Mutations in a minibinder against a Dyadobacter protein

Our target was the polymerase nucleotidyl transferase domain-containing protein from Dyadobacter.

Target sequence: MEFDIQGNLKPYDIIYTDWSTFKAEFVDAFPRSSTRQVIFENFSVYMEKLVAIIGTDFHQWIDGSFVTRKLNPGDIDFVTFVNAKTFSRNEHLLYLLKEYSRDQRLRIDGYFVKDYPKDHKDFFQSYLDSVQWMHGFSKDTRKGQSKGFIQLNY

Starting minibinder sequence: QYFPLSGRSADLYAFLLKELAKGYREEYGLYKKALKDGEATKETIENYKQILKQFKDMAKAVRKAYKKQKKLEAAQ

A model of the two together, with the target as the first chain:
């Protein structure tokens, strides 16, 4: 993966990757980090719980200092896009998973978006929600610049 | 329910217009491929047409909201 002089991802767009590449680039590449290994372990446990609830028919966007060259990011910020029918069927368990993730000691900060198919009347609602998240994730608010962010596919 | 188009920044509207144009182009490409495939059903083709129309209609609405918001921000 490529980074600009500020340590932000390039290109300034969605960068598609998988779990093993994500670990290699943002965890294994930082052996002297005091935070990345523990955050990744907590994120891994969260993902095991999520997959147990809804399977693997989802994708995630990952933003924040964890997906930069910063040595010691404080947390991992992510949004999970879940098929709307699957979300509704599992809403109680996903609520409990969100409550689990509120433990600030875990340093994982996750949100959900209901993802409607293109032939659903609410498709453009989920499309507009995703663009709003993309707009926020593509901005380096501290430096007033654009940045890339990660999409994980499972 | 519809995404509210008031109370957003001009920067967000400009970003959304770029993404809507990209989404339209990608969907139009899939539509053209489906026309060449020869196995696509009439229903599949009509679904592409409806989605393309929705992209156009949304872009028109967002462009109107963008122009209004841009004037407001320039006046501040």
């Amino acid at each position: 993966m490529e980074f600009d002089i500020q340590g932000n991802l390039k290109p300034y767009d969605i960068i598609y990757t998988d779990w093993s590449t994500f670990k290699a680039e943002f965890v294994d590449a930082f052996p002297r980090s005091s935070t990345r290994q523990v955050i990744f372990e907590n994120f891994s446990v969260y993902m095991e719980k999520l997959v147990a609830i809804i399977g693997t028919d989802f994708h995630q966007w990952i933003d924040g200092s964890f997906v930069t060259r910063k040595l010691n990011p404080g947390d991992i910020d992510f949004v999970t896009f879940v098929n709307a029918k699957t979300f509704s069927r599992n809403e109680h368990l996903l609520y409990l998973l969100k409550e689990y993730s509120r433990d600030q000691r875990l340093r994982i900060d996750g949100y959900f978006v209901k993802d409607y198919p293109k032939d659903h009347k609410d498709f453009f609602q989920s499309y507009l929600d995703s663009v709003q998240w993309m707009h926020g994730f593509s901005k380096d608010t501290r430096k007033g610049q654009s940045k890339g962010f990660i999409q994980l596919n499972y | 329910q519809y995404f509210p188009l008031s109370g957003r920044s001009a920067d967000l509207y400009a970003f959304l217009l770029k993404e809507l144009a990209k989404g339209y182009r990608e969907e139009y490409g899939l539509y053209k491929k489906a026309l060449k495939d020869g196995e696509a059903t009439k229903e599949t083709i009509e679904n592409y047409k409806q989605i393309l129309k929705q992209f156009k209609d949304m872009a028109k609405a967002v462009r109107k909201a963008y122009k209004k918001q841009k004037k407001l921000e320039a006046a501040q």

Every structure and binding outcome described here was predicted by computer, and none was measured.

The first candidate carried K22H, in the binder's first helix, where the lysine had no steady contact with the target. As a variant of the parent sequence, meaning the best design so far, K22H was predicted to be an equally effective binder. The histidine found no lasting partner either, which probably explained the indifference, and the mutation was set aside.

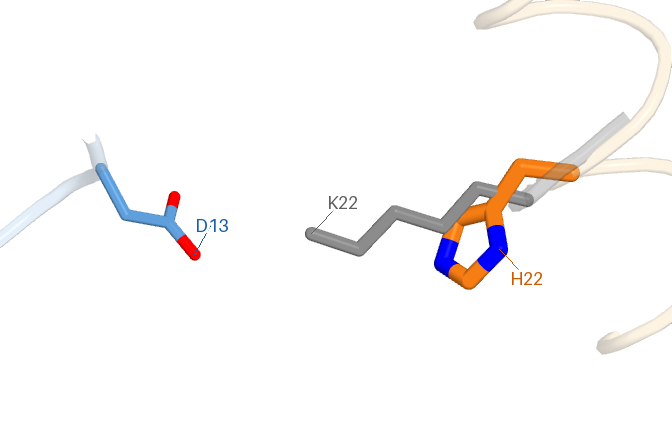
K22H near target D13, with the old side chain in gray, the new one in orange and the target residue in blue. Only one of the repeated predictions is pictured each time, with dashes for its possible hydrogen bonds; some don't hold up in repeat predictions, and the text doesn't count them.

Next came F3K, which replaced a loop phenylalanine that rested against target L128. Relative to the parent sequence, it seemed to leave predicted complex formation unaffected. The lysine did not engage the target, but binder L5 now met L128, so one hydrophobic residue may have stood in for another. The parent kept F3.

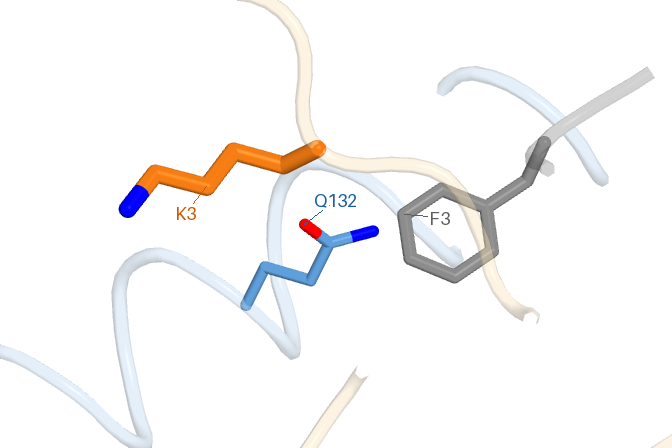
F3K and target Q132, with the old binder laid onto the new pose.

The third candidate paired L12M and E19A in the first helix. L12 had touched target Q132 and H135, while E19 lay against target V131 and M134 and hydrogen-bonded through its backbone to target Y127. In this mutant, predicted binding was diminished. M12 added a contact with V131, and A19 kept the backbone bond and V131 but lost M134. Removing the glutamate may have been the cost, though the pair could not show that. Neither mutation was kept.

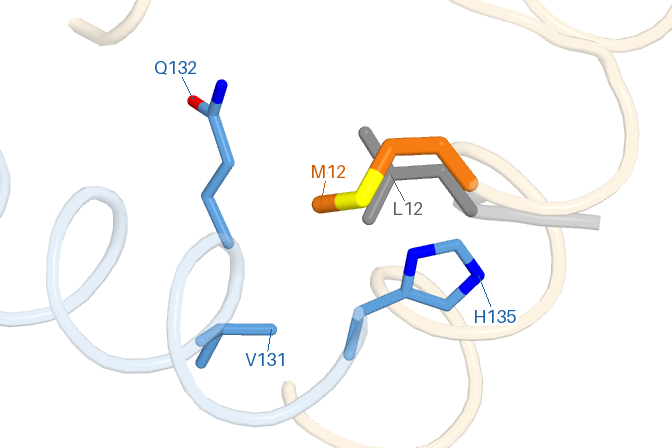
L12M beside target V131, Q132 and H135.

In the second helix, F55I changed a phenylalanine that sat against two target aromatics, F124 and Y127. This variant of the parent sequence was predicted to be a weaker binder and was dropped. Isoleucine held on to F124 alone, suggesting that a shorter, branched side chain could not span both rings.

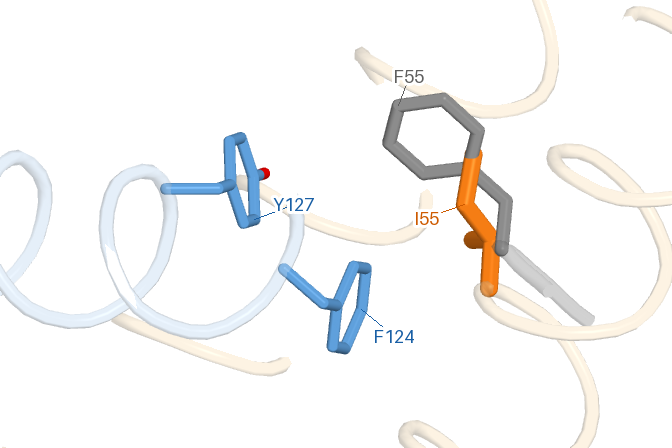
F55I with target F124 and Y127.

L12F and L20A then came together in the first helix, where L12 had contacted target Q132 and H135, and L20 had leaned on target Y127. Relative to the parent sequence, the pair seemed to favor complex formation in the prediction, and it became the new parent. F12 reached target V131 as well as Q132 and H135, while A20 traded side-chain packing for a backbone hydrogen bond to Y127. Binder I51 also gained target F124, and binder M58 gained Y127. The ring may have covered more surface while the alanine let the helices settle differently, but neither mutation could be credited alone.

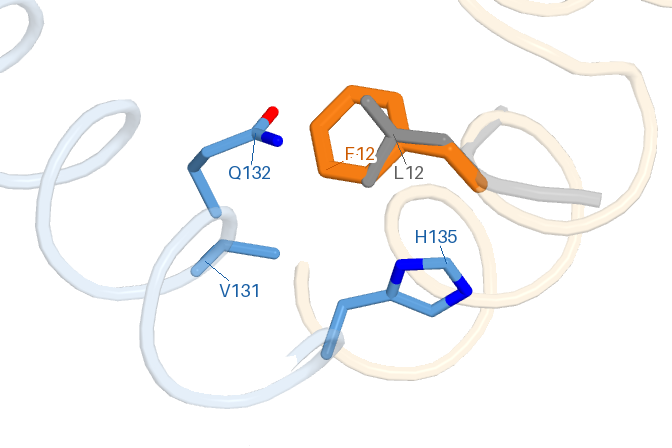
L12F beside target V131, Q132 and H135.

The next candidate, E19M, changed only the glutamate that touched target V131 and M134 and bonded through its backbone to target Y127. The mutant's predicted binding was diminished, so E19 stayed. Methionine, like alanine before it, retained the backbone bond and V131 but lost M134. Since both a short and a long nonpolar replacement appeared in weaker candidates, glutamate's charge or shape may have mattered more than length.

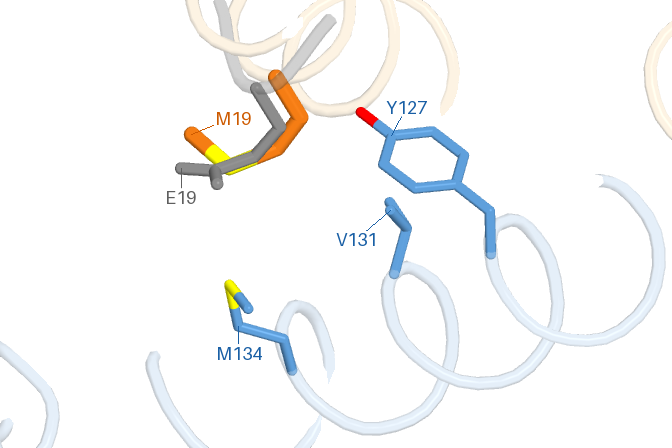
E19M with target Y127, V131 and M134.

Farther along the first helix, E27I replaced a glutamate that lay against target K118 and formed a salt bridge with it. As a variant of the parent sequence, E27I was a stronger predicted binder, and it was carried forward. Isoleucine kept K118 and added target F123. Binder E26 took over the salt bridge and binder L30 also met K118, although the binder's F12, L16 and I51 lost target V131, L128 and K118, respectively. The likely benefit was new hydrophobic packing while a neighbor maintained the charge pairing. A lysine can accept both, along its carbon chain and at its charged tip.

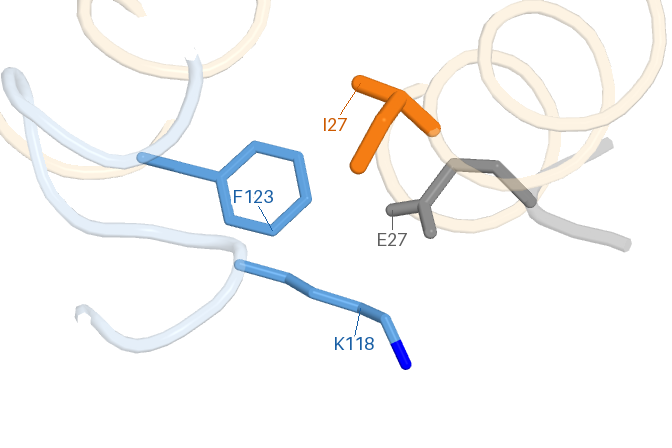
E27I with target K118 and F123.

N47S altered a second-helix asparagine that touched the target loop at D119, H120 and K121 and hydrogen-bonded to the D119 backbone. Compared with the parent sequence, it seemed to leave modelled complex formation unchanged and was not adopted. Serine touched H120 and bonded to the backbones of D119 and K121, while binder Q50 also bonded to the K121 backbone. Those polar contacts may have offset the reduced packing.

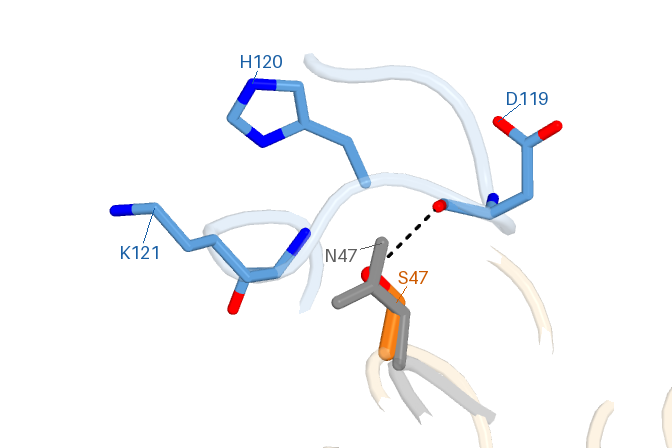
N47S beside target D119, H120 and K121.

Another candidate combined N47L, at that same loop-facing asparagine, with I51V, at an isoleucine that now rested on target F123. For this mutant, computed binding was reduced, and both mutations were discarded. V51 still met F123, while L47 touched target D119 and K121 without the hydrogen bond or the H120 contact. Binder Y48 gained target K118, and binder A20 lost its bond to target Y127. Leucine perhaps suited the polar loop poorly, although the smaller valine could also have contributed.

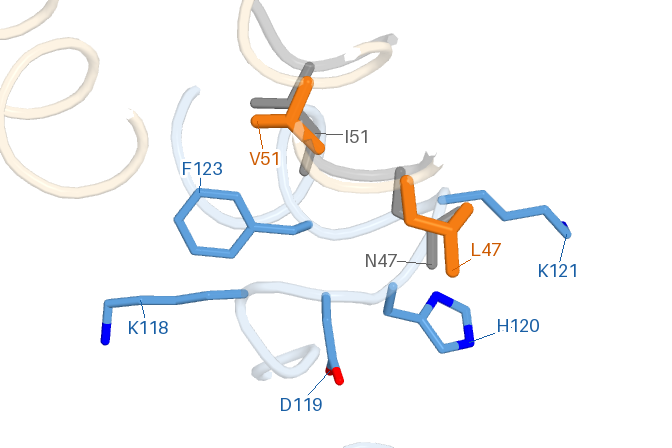
N47L and I51V with target K118, D119, H120, K121 and F123.

Then came A20F with N47D. The alanine had offered only its backbone bond to target Y127, and the asparagine had held the target loop from D119 to K121. This variant was expected to bind as effectively as the parent sequence, which stayed in place. F20 lay against target F124, Y127 and L128, and binder G23 now supplied a backbone bond to Y127. D47 kept H120 and K121 but lost D119, possibly through repulsion between like charges. A gain and a loss may have cancelled, or both mutations may have mattered little.

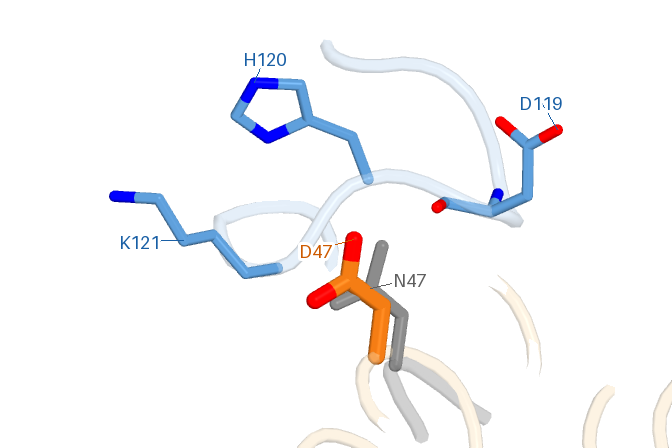
N47D beside target D119, H120 and K121.

L16V shortened a first-helix leucine that contacted target V131. Relative to the parent sequence, it seemed to make no real difference to predicted complex formation. Valine still reached V131, so the smaller hydrophobic side chain apparently sufficed. The parent retained leucine.

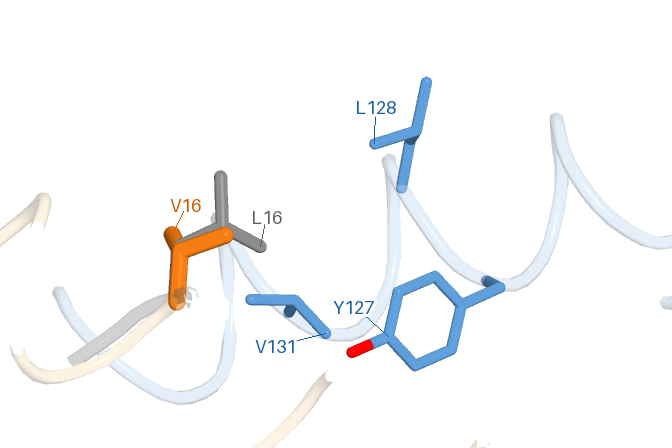
L16V with target Y127, L128 and V131.

The following candidate joined R8T and F15Y. In the binder's loop, R8 had hydrogen-bonded to target Q132, and in the first helix, F15 had nestled against target V131, M134 and H135. Predicted binding of this mutant was diminished, and it went no further. T8 made no steady contact, Y15 kept only V131, and binder D11 lost both its hydrogen bond to H135 and its salt bridge with target K139. New contacts from binder Q50 to the target K121 backbone and from binder M58 to target Y127 did not make up for this. Tyrosine's hydroxyl may have fitted poorly in a largely hydrophobic site, but its effect was not separated from that of R8T.

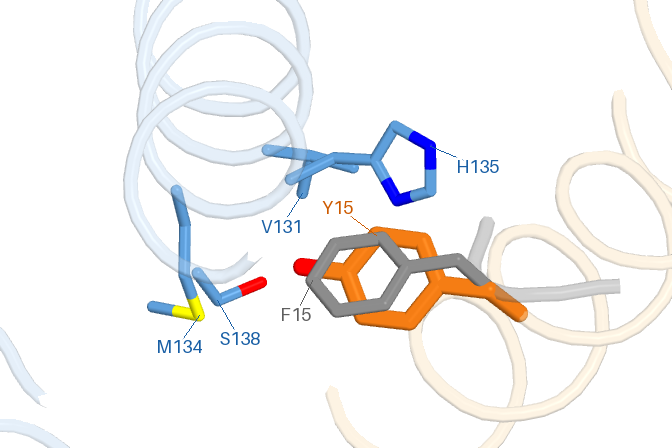
F15Y with target V131, M134, H135 and S138.

F55M returned to the binder phenylalanine that spanned target F124 and Y127. As a variant of the parent sequence, it was modelled as an equally effective binder and was not carried forward. Methionine touched both rings, as isoleucine had not, suggesting that this position needed hydrophobic reach more than aromaticity.

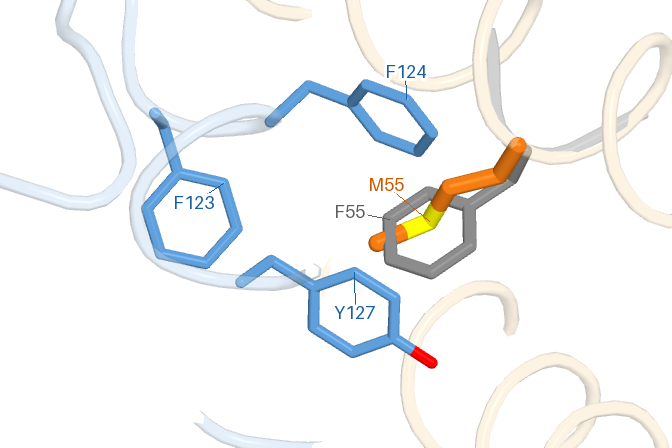
F55M with target F123, F124 and Y127.

L5V and F15M changed a loop leucine that only grazed target L128 and Q132, and the phenylalanine against target V131, M134 and H135. Relative to the parent sequence, the pair seemed to leave computed complex formation unaffected, and neither was kept. V5 had no lasting contact, and M15 retained M134 and H135. Binder F3 gained target F124, and binder P4 and L16 gained L128, while binder A20 lost its bond to target Y127. Methionine probably preserved enough packing, perhaps helped by those shifts.

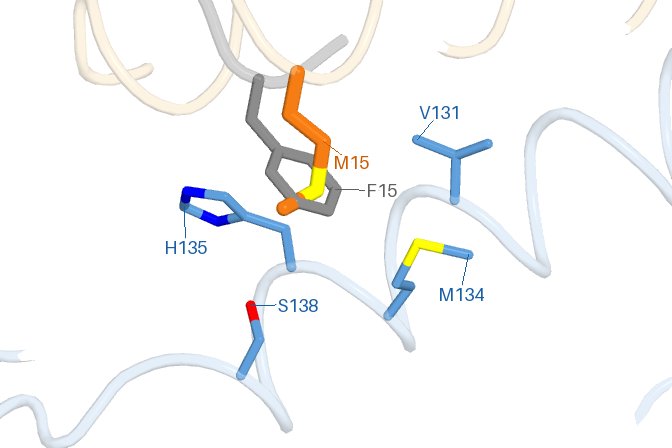
F15M with target V131, M134, H135 and S138.

D57E lengthened a second-helix aspartate that had no regular partner on the target. In this mutant, predicted binding was preserved. Glutamate kept the charge and likewise stayed out of the interface, presumably leaving little to change. The parent kept D57.

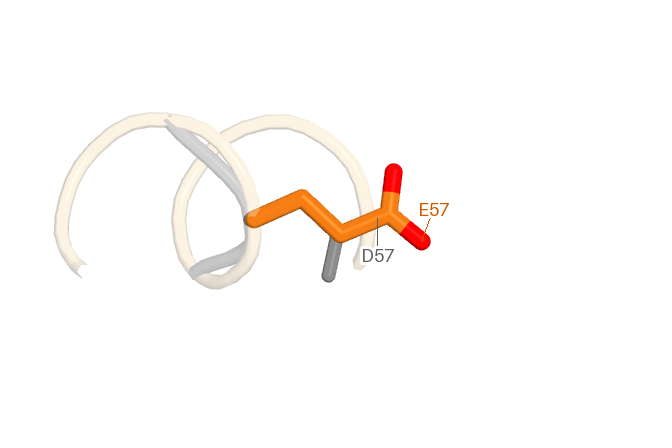
D57E, with no target residue close enough to be drawn.

R8K and L16V altered the arginine that bonded to target Q132 and the leucine that touched target V131. This candidate was predicted to bind about as well as the parent sequence and did not replace it. K8 lost the bond, V16 only brushed target Y127 and V131, and binder E19 lost V131, while binder F3 gained target L128. The contacts did not readily explain why these losses cost so little, but the arginine's bond appeared dispensable.

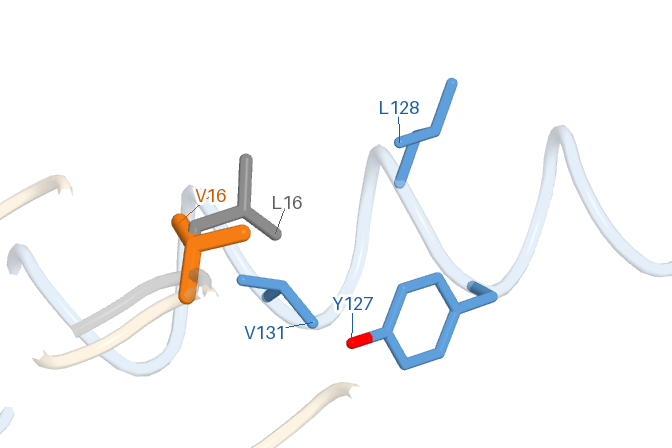
L16V beside target Y127, L128 and V131.

The best design overall thus carried L12F, L20A and E27I. Its predicted binding was far better than that of the start, and its interface was modelled with confidence.

Final sequence: QYFPLSGRSADFYAFLLKEAAKGYREIYGLYKKALKDGEATKETIENYKQILKQFKDMAKAVRKAYKKQKKLEAAQ

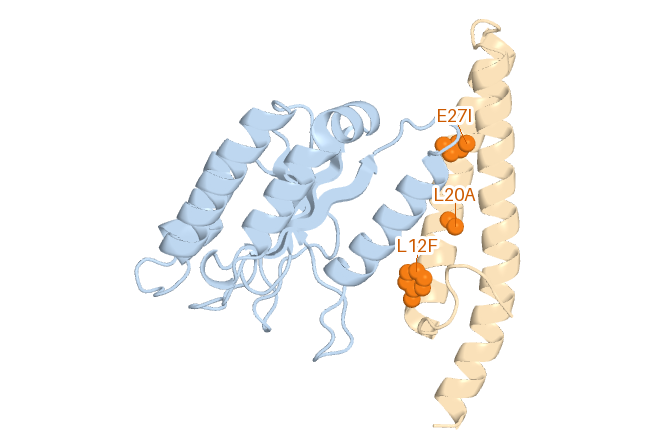
The whole final complex, with the target in pale blue, the binder in pale orange and the side chains that differ from the start as orange spheres.

So what did this target want from a binder? The predictions favored hydrophobic cover along its helix, with polar contacts at either end. Binder F12, F15 and L16 covered the target's V131, Q132, M134 and H135, flanked by binder D11 against target H135 and K139. Binder position 55 needed enough reach for target F124 and Y127, which phenylalanine or methionine supplied. Isoleucine was favored at binder position 27, against target K118 and F123, with binder E26 providing the salt bridge. Alanine at binder position 20 was favored together with F12, though a small residue there was not shown to be essential. At binder position 47, asparagine or serine could hydrogen-bond to the target loop.

The predictions argued against isoleucine at binder position 55 and against exchanging binder E19 for a nonpolar residue. With less certainty, because each came with a second mutation, they also favored avoiding tyrosine at binder position 15 and leucine at 47.